Q: Which surface does the nanobody cover on its target, a bacterial glutaredoxin domain-containing protein?

The target sequence is: MQITAYLKPTCGWSRSVRETLSRYDLCYEDKNIHIPDNYAEMVTKSGQPLSPCVEIDGEMLADIDGQELEDYLLRTDNHISVKQ

The starting nanobody is: QVKLEESGGGLVQAGGSLRLSCAASGRTSSIDFMGWFRQTPGKERELVAAIFLDRDITHYADSVKGRFTISRDNAKSTVYLQMNSLKPEDTAVYYCAAVDISRDEMYWGPGTQVTVSS

This is the structural model for those sequences.
Amino acid sequence: MQITAYLKPTCGWSRSVRETLSRYDLCYEDKNIHIPDNYAEMVTKSGQPLSPCVEIDGEMLADIDGQELEDYLLRTDNHISVKQ
Amino acid sequence: QVKLEESGGGLVQAGGSLRLSCAASGRTSSIDFMGWFRQTPGKERELVAAIFLDRDITHYADSVKGRFTISRDNAKSTVYLQMNSLKPEDTAVYYCAAVDISRDEMYWGPGTQVTVSS
């Protein structure tokens, strides 16, 4: 599973995404969008300017929080074990 | 703190052209990104074209590539969208957007209607 997360360093929405990825023990590339090249990448791939965004195996999940990410993970039947 | 005003919208026949302008005023020196989005009723806004001001890198939605061109003037406070070979499916409200990434601030214009008749 290839995961890239476009996140702010100190935002609550970004924290919720990091917490979900950590809870499921998922490795990911953390791209700080206060760096303009990373922000440009997020906007180009997602077609919209709002963060957080998470790309999983080439599918861009745009403008999501940690709960929306969790709902996606549960729905896609990935190799991860999910405990509520 | 940043004001955006669009102009240039209107009614045009299919195959025709329009040029949209977006003038930015106020605290514009920290803006990293400007772009055009469009929206039809009942749908989400979609990116049409963007320009990243640090290096003038441009991006386009696939549906408009080869027909639309984003550009800016020397002052970097105005961006343009040249829309050629217009189709009825290009009919939408077009919004200018500007983003200050480090402050997490995003500004929208009030929008300008583009209507393409068949």

A: The site combines a helical stretch of the target, bearing Pro36, Tyr39, Ala40, Val43 and Thr44, with the loop from Gly47 to Ser51 and nearby Lys8, Trp13 and His34. All structures and outcomes here are computed predictions, not laboratory measurements. Numbering runs sequentially along each chain, with no antibody scheme. The starting nanobody, our first incumbent, cannot be placed reliably on the target.

Q: What does mutating the binder's aspartate 104 to asparagine do, in CDR3?

A: It is predicted to be helpful, and this variant becomes the incumbent. A credible pose appears, with Asn104 resting against the target's Trp13 and Leu50 and hydrogen bonding to the backbone of its Ser51. An amide probably suits this greasy spot because it can donate a hydrogen bond and has no charge to bury.

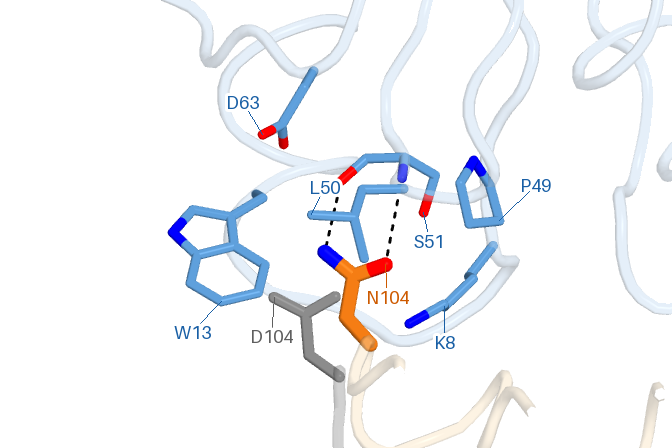
Aspartate 104 to asparagine, with the old binder laid onto the new pose, showing the old side chain in gray, the new in orange, and target Trp13, Leu50 and Ser51 in blue. The close-ups each come from a single predicted structure, whose polar contacts are dashed; a bond that most other predictions lack is treated as absent in the text.

Q: And isoleucine 101 to valine, in the same loop?

A: Predicted affinity is far lower. Ile101 leans on the target's Tyr39 and hydrogen bonds through its backbone to the target's Lys8. With valine, only one carbon smaller, the pose becomes uncertain, suggesting that reach toward Tyr39 matters.

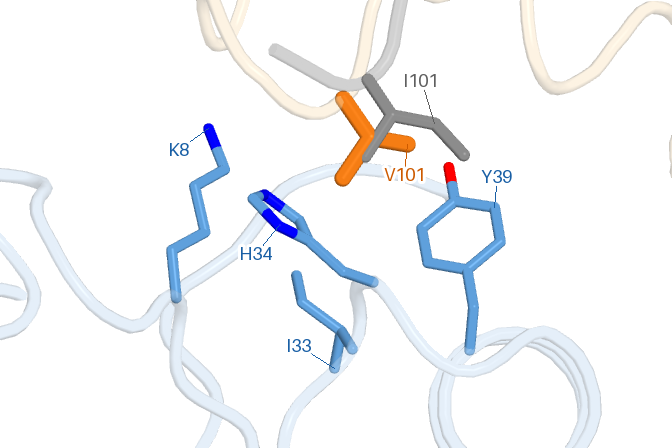
Isoleucine 101 to valine, near target Lys8 and Tyr39.

Q: How does asparagine 104 to serine fare?

A: The calculation strongly disfavors it. No dependable pose remains. Serine is polar too, but may be too short to both bond with the target's Ser51 and cover Trp13 and Leu50.

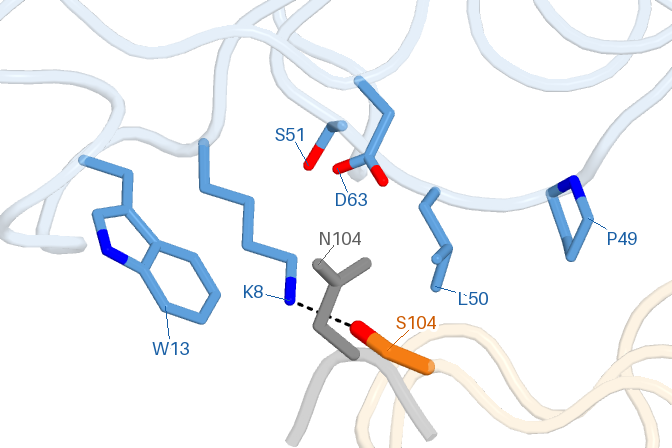
Asparagine 104 to serine, near target Trp13, Leu50 and Ser51.

Q: What about isoleucine 57 to proline, in CDR2?

A: It is expected to hurt badly. Ile57 sits against the target's Pro36, whereas the variant has no trustworthy placement. Proline restricts the backbone and removes its amide hydrogen, so it may distort the loop as well as alter that contact.

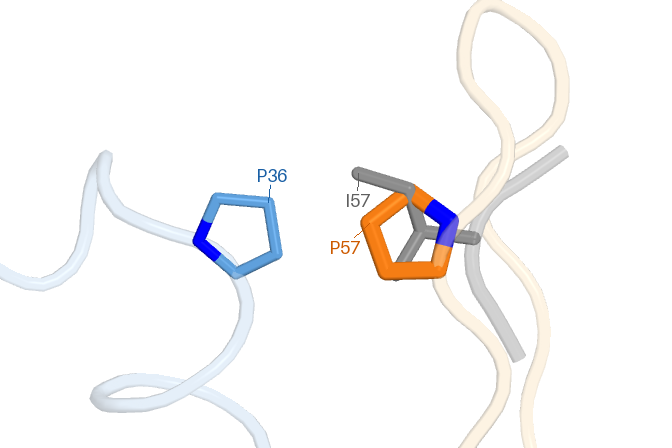
Isoleucine 57 to proline, with the variant laid onto the earlier pose, beside target Pro36.

Q: Suppose we change asparagine 104 to glycine?

A: Computed binding drops sharply. The pose is again unresolved. Glycine has no side chain to offer the target's Trp13, Leu50 or Ser51, and may also loosen CDR3.

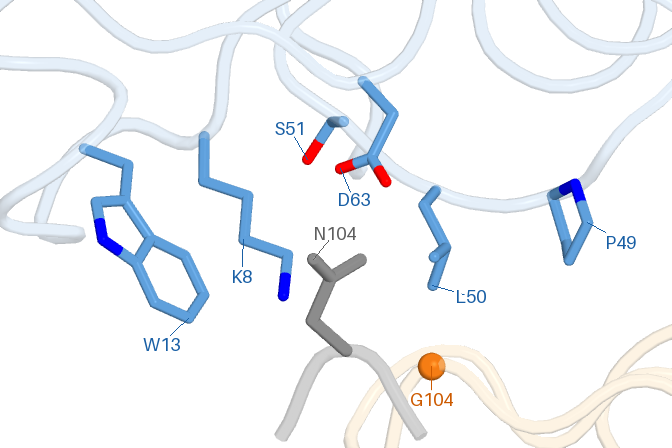
Asparagine 104 to glycine, near target Trp13, Leu50 and Ser51.

Q: What happens next door, with glutamate 105 to valine?

A: That mutation is predicted to be harmful. Glu105 only grazes the target's Leu50, yet with valine the complex has no settled arrangement. So slight a contact does not explain the result.

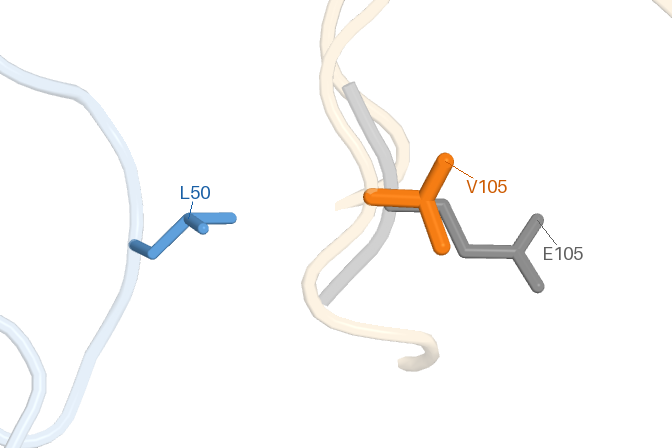
Glutamate 105 to valine, beside target Leu50.

Q: And serine 102 to lysine, also in CDR3?

A: It is predicted to be harmless, with no real gain, so the incumbent stays. Both residues hydrogen bond to the target's Lys8 through their backbone, an interaction that needs no particular side chain.

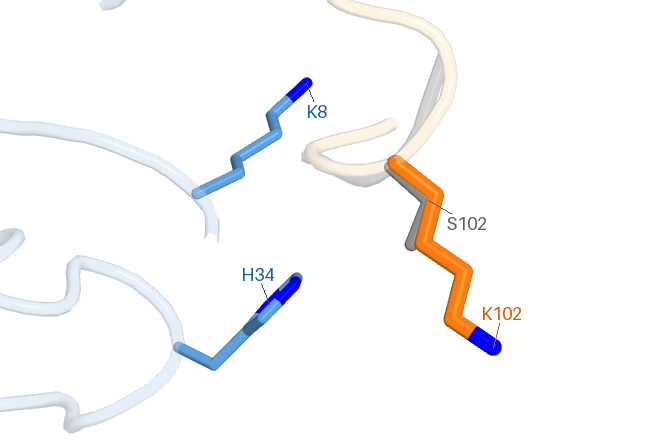
Serine 102 to lysine, near target Lys8 and His34.

Q: What does asparagine 104 to histidine give?

A: Predicted affinity is lower. The well-defined pose, with Asn104 by the target's Trp13, Leu50 and Ser51, is lost. Histidine can donate a hydrogen bond, but its ring presumably has the wrong size or geometry here.

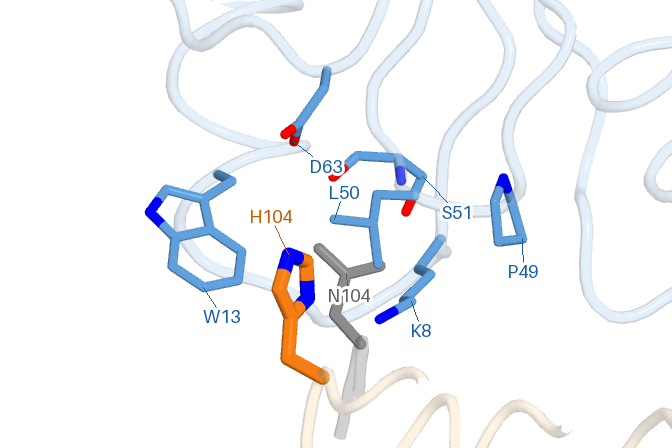
Asparagine 104 to histidine, with the variant laid onto the earlier pose, near target Trp13, Leu50 and Ser51.

Q: How about isoleucine 101 to glutamine?

A: It is disfavored by the calculation. Gln101 keeps the backbone bond to the target's Lys8 and the contact with Tyr39, and also lies against Lys8. Elsewhere the fit shifts: the binder's Phe37 and Leu47 leave the target's Val43, with Phe37 moving to Pro49. The binder's Phe52 trades Pro36 for Val43, and its Arg55 meets Pro36. Taken with valine, this suggests that position 101 needs both length and hydrophobic character.

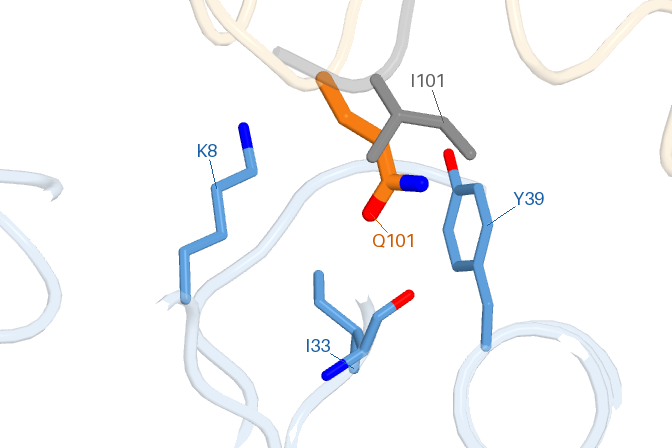
Isoleucine 101 to glutamine, near target Lys8, Ile33 and Tyr39.

Q: What comes of serine 102 to glutamate?

A: Computed binding goes up, making this the new incumbent. Glu102 retains the backbone bond to the target's Lys8 and adds a hydrogen bond to its His34, although the binder's Phe52 loses touch with the target's Ala40. A long acceptor side chain plausibly suits His34, with which neither serine nor lysine forms a bond.

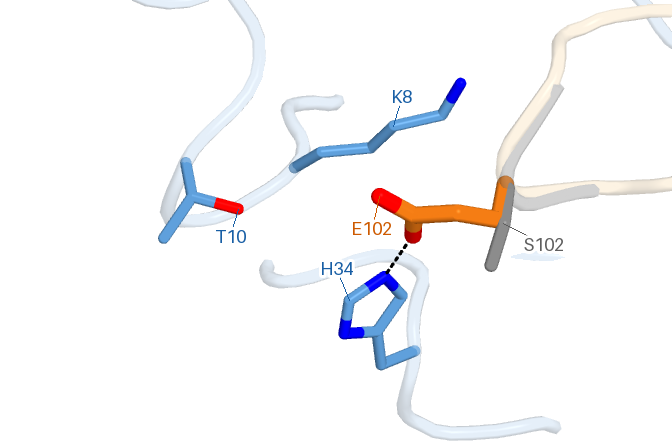
Serine 102 to glutamate, near target Lys8, Thr10 and His34.

Q: In CDR2, what about phenylalanine 52 to leucine?

A: It is predicted to be very harmful. Leucine still meets the target's Pro36 and Tyr39, but other contacts rearrange. The binder's Phe33 gains the target's Val43 and its His59 settles against Thr44, while its Phe37 loses Val43 and its Met106 loses Leu50. A flat ring may seat the binder on the helix better than a branched chain does.

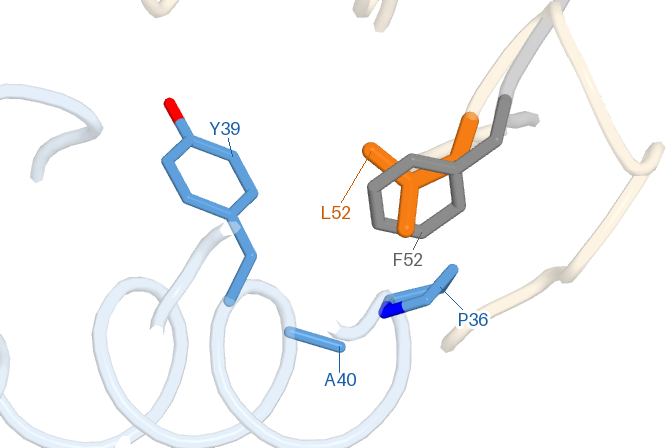
Phenylalanine 52 to leucine, near target Pro36, Tyr39 and Ala40.

Q: And methionine 106 to alanine, in CDR3?

A: The calculation favors it, and it takes over as incumbent. Met106 presses against the target's Pro49 and Leu50, which alanine merely brushes, but the binder's framework Trp108 now reaches Pro49. Removing bulk may let the tryptophan lie against the proline ring, a common favorable pairing.

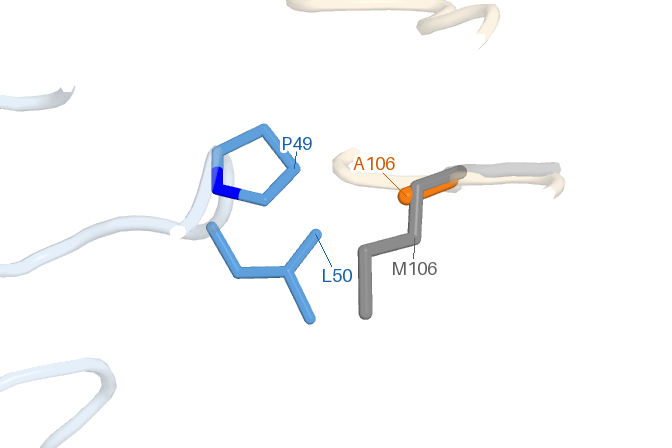
Methionine 106 to alanine, beside target Pro49 and Leu50.

Q: What does arginine 103 to valine do in that loop?

A: Predicted affinity is much lower. Either residue makes only glancing contact with the target's Lys8, so the contacts leave this unexplained. A beta-branched residue might disturb the loop between the binder's Glu102 and Asn104.

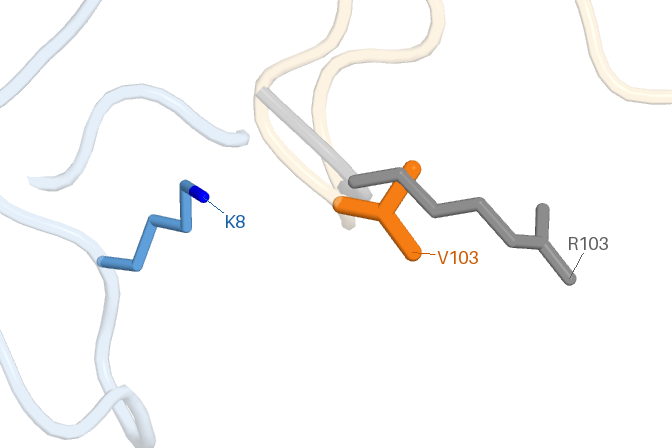
Arginine 103 to valine, beside target Lys8.

Q: How does phenylalanine 52 to valine compare with the incumbent?

A: It is expected to hurt greatly. Valine keeps the target's Pro36 but no longer reaches Tyr39. Since leucine reaches both and also fares poorly, the likely requirement is a broad aromatic face.

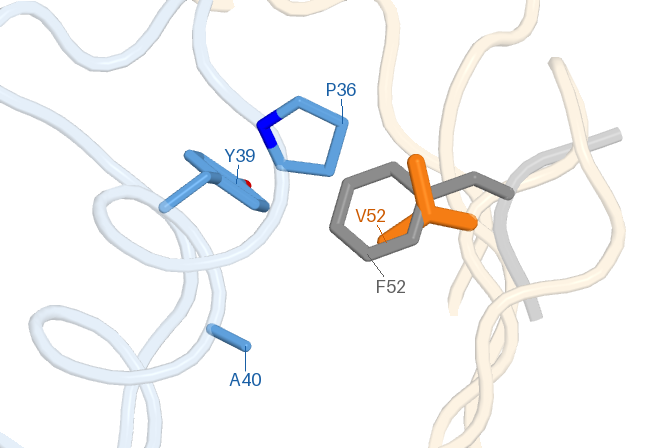
Phenylalanine 52 to valine, near target Pro36, Tyr39 and Ala40.

Q: In CDR1, what about phenylalanine 33 to methionine?

A: Computed binding goes down. Phe33 rests on the target's Tyr39, which methionine only skims. The binder's Ala106 gains closer contact with the target's Pro49, but that apparently cannot replace the meeting of aromatic rings.

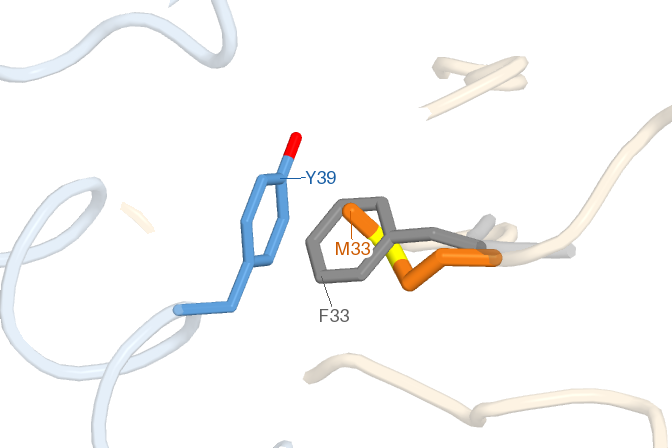
Phenylalanine 33 to methionine, beside target Tyr39.

Q: And phenylalanine 33 to tryptophan?

A: Predicted affinity is essentially unchanged, and the incumbent stays. Trp33 keeps the target's Tyr39 and extends to Val43, while the binder's Arg45 gains a hydrogen bond to the backbone of the target's Gly47. An aromatic ring seems to be what counts, as the extra contacts bring no net benefit.

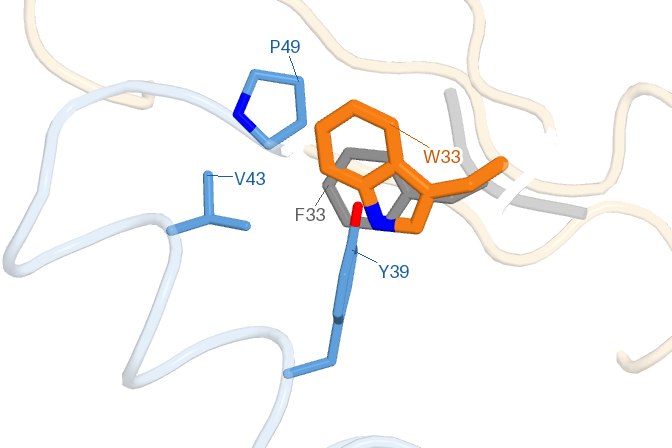
Phenylalanine 33 to tryptophan, near target Tyr39, Val43 and Pro49.

Q: Which design comes out best overall?

A: The one combining aspartate 104 to asparagine, serine 102 to glutamate and methionine 106 to alanine. Its predicted binding is far better than that of the starting nanobody, though its modelled interface carries only moderate confidence.

Its sequence is: QVKLEESGGGLVQAGGSLRLSCAASGRTSSIDFMGWFRQTPGKERELVAAIFLDRDITHYADSVKGRFTISRDNAKSTVYLQMNSLKPEDTAVYYCAAVDIERNEAYWGPGTQVTVSS

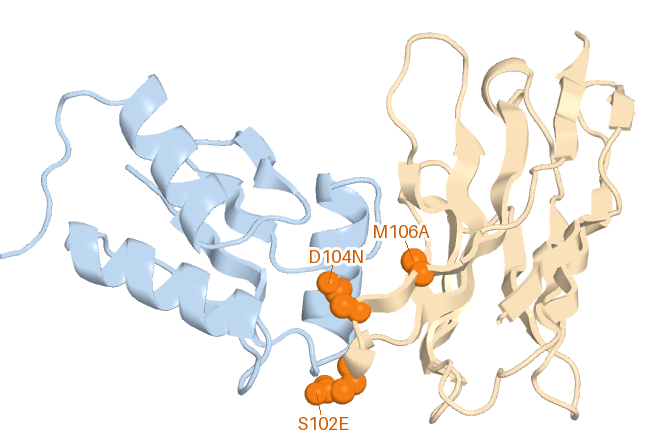
The whole final complex, with the target in pale blue, the binder in pale orange and the side chains that differ from the start as orange spheres.

Q: What does this target want from a binder?

A: The predictions favor hydrophobic cover over the target's Pro36 and Tyr39. On the binder, that means phenylalanine at 52, an aromatic ring at 33, and isoleucine at 57 and 101. The binder's Phe37 and Leu47 cover the target's Val43, its His59 hydrogen bonds to Thr44, and its Val99 and Trp108 meet Pro49, though none of these is mutated directly.

In CDR3, the predictions favor well-placed polar groups: asparagine at 104 for the target's Ser51 backbone, beside Trp13 and Leu50, and glutamate at 102 for His34, with the backbone of 101 and 102 holding Lys8. A small side chain is preferred at 106.

They argue against giving up the rings at 33 and 52, a shorter or polar residue at 101, proline at 57, and aspartate, serine, glycine or histidine at 104. Valine is also disfavored at 103 and 105, so a residue with little target contact is not necessarily free to change.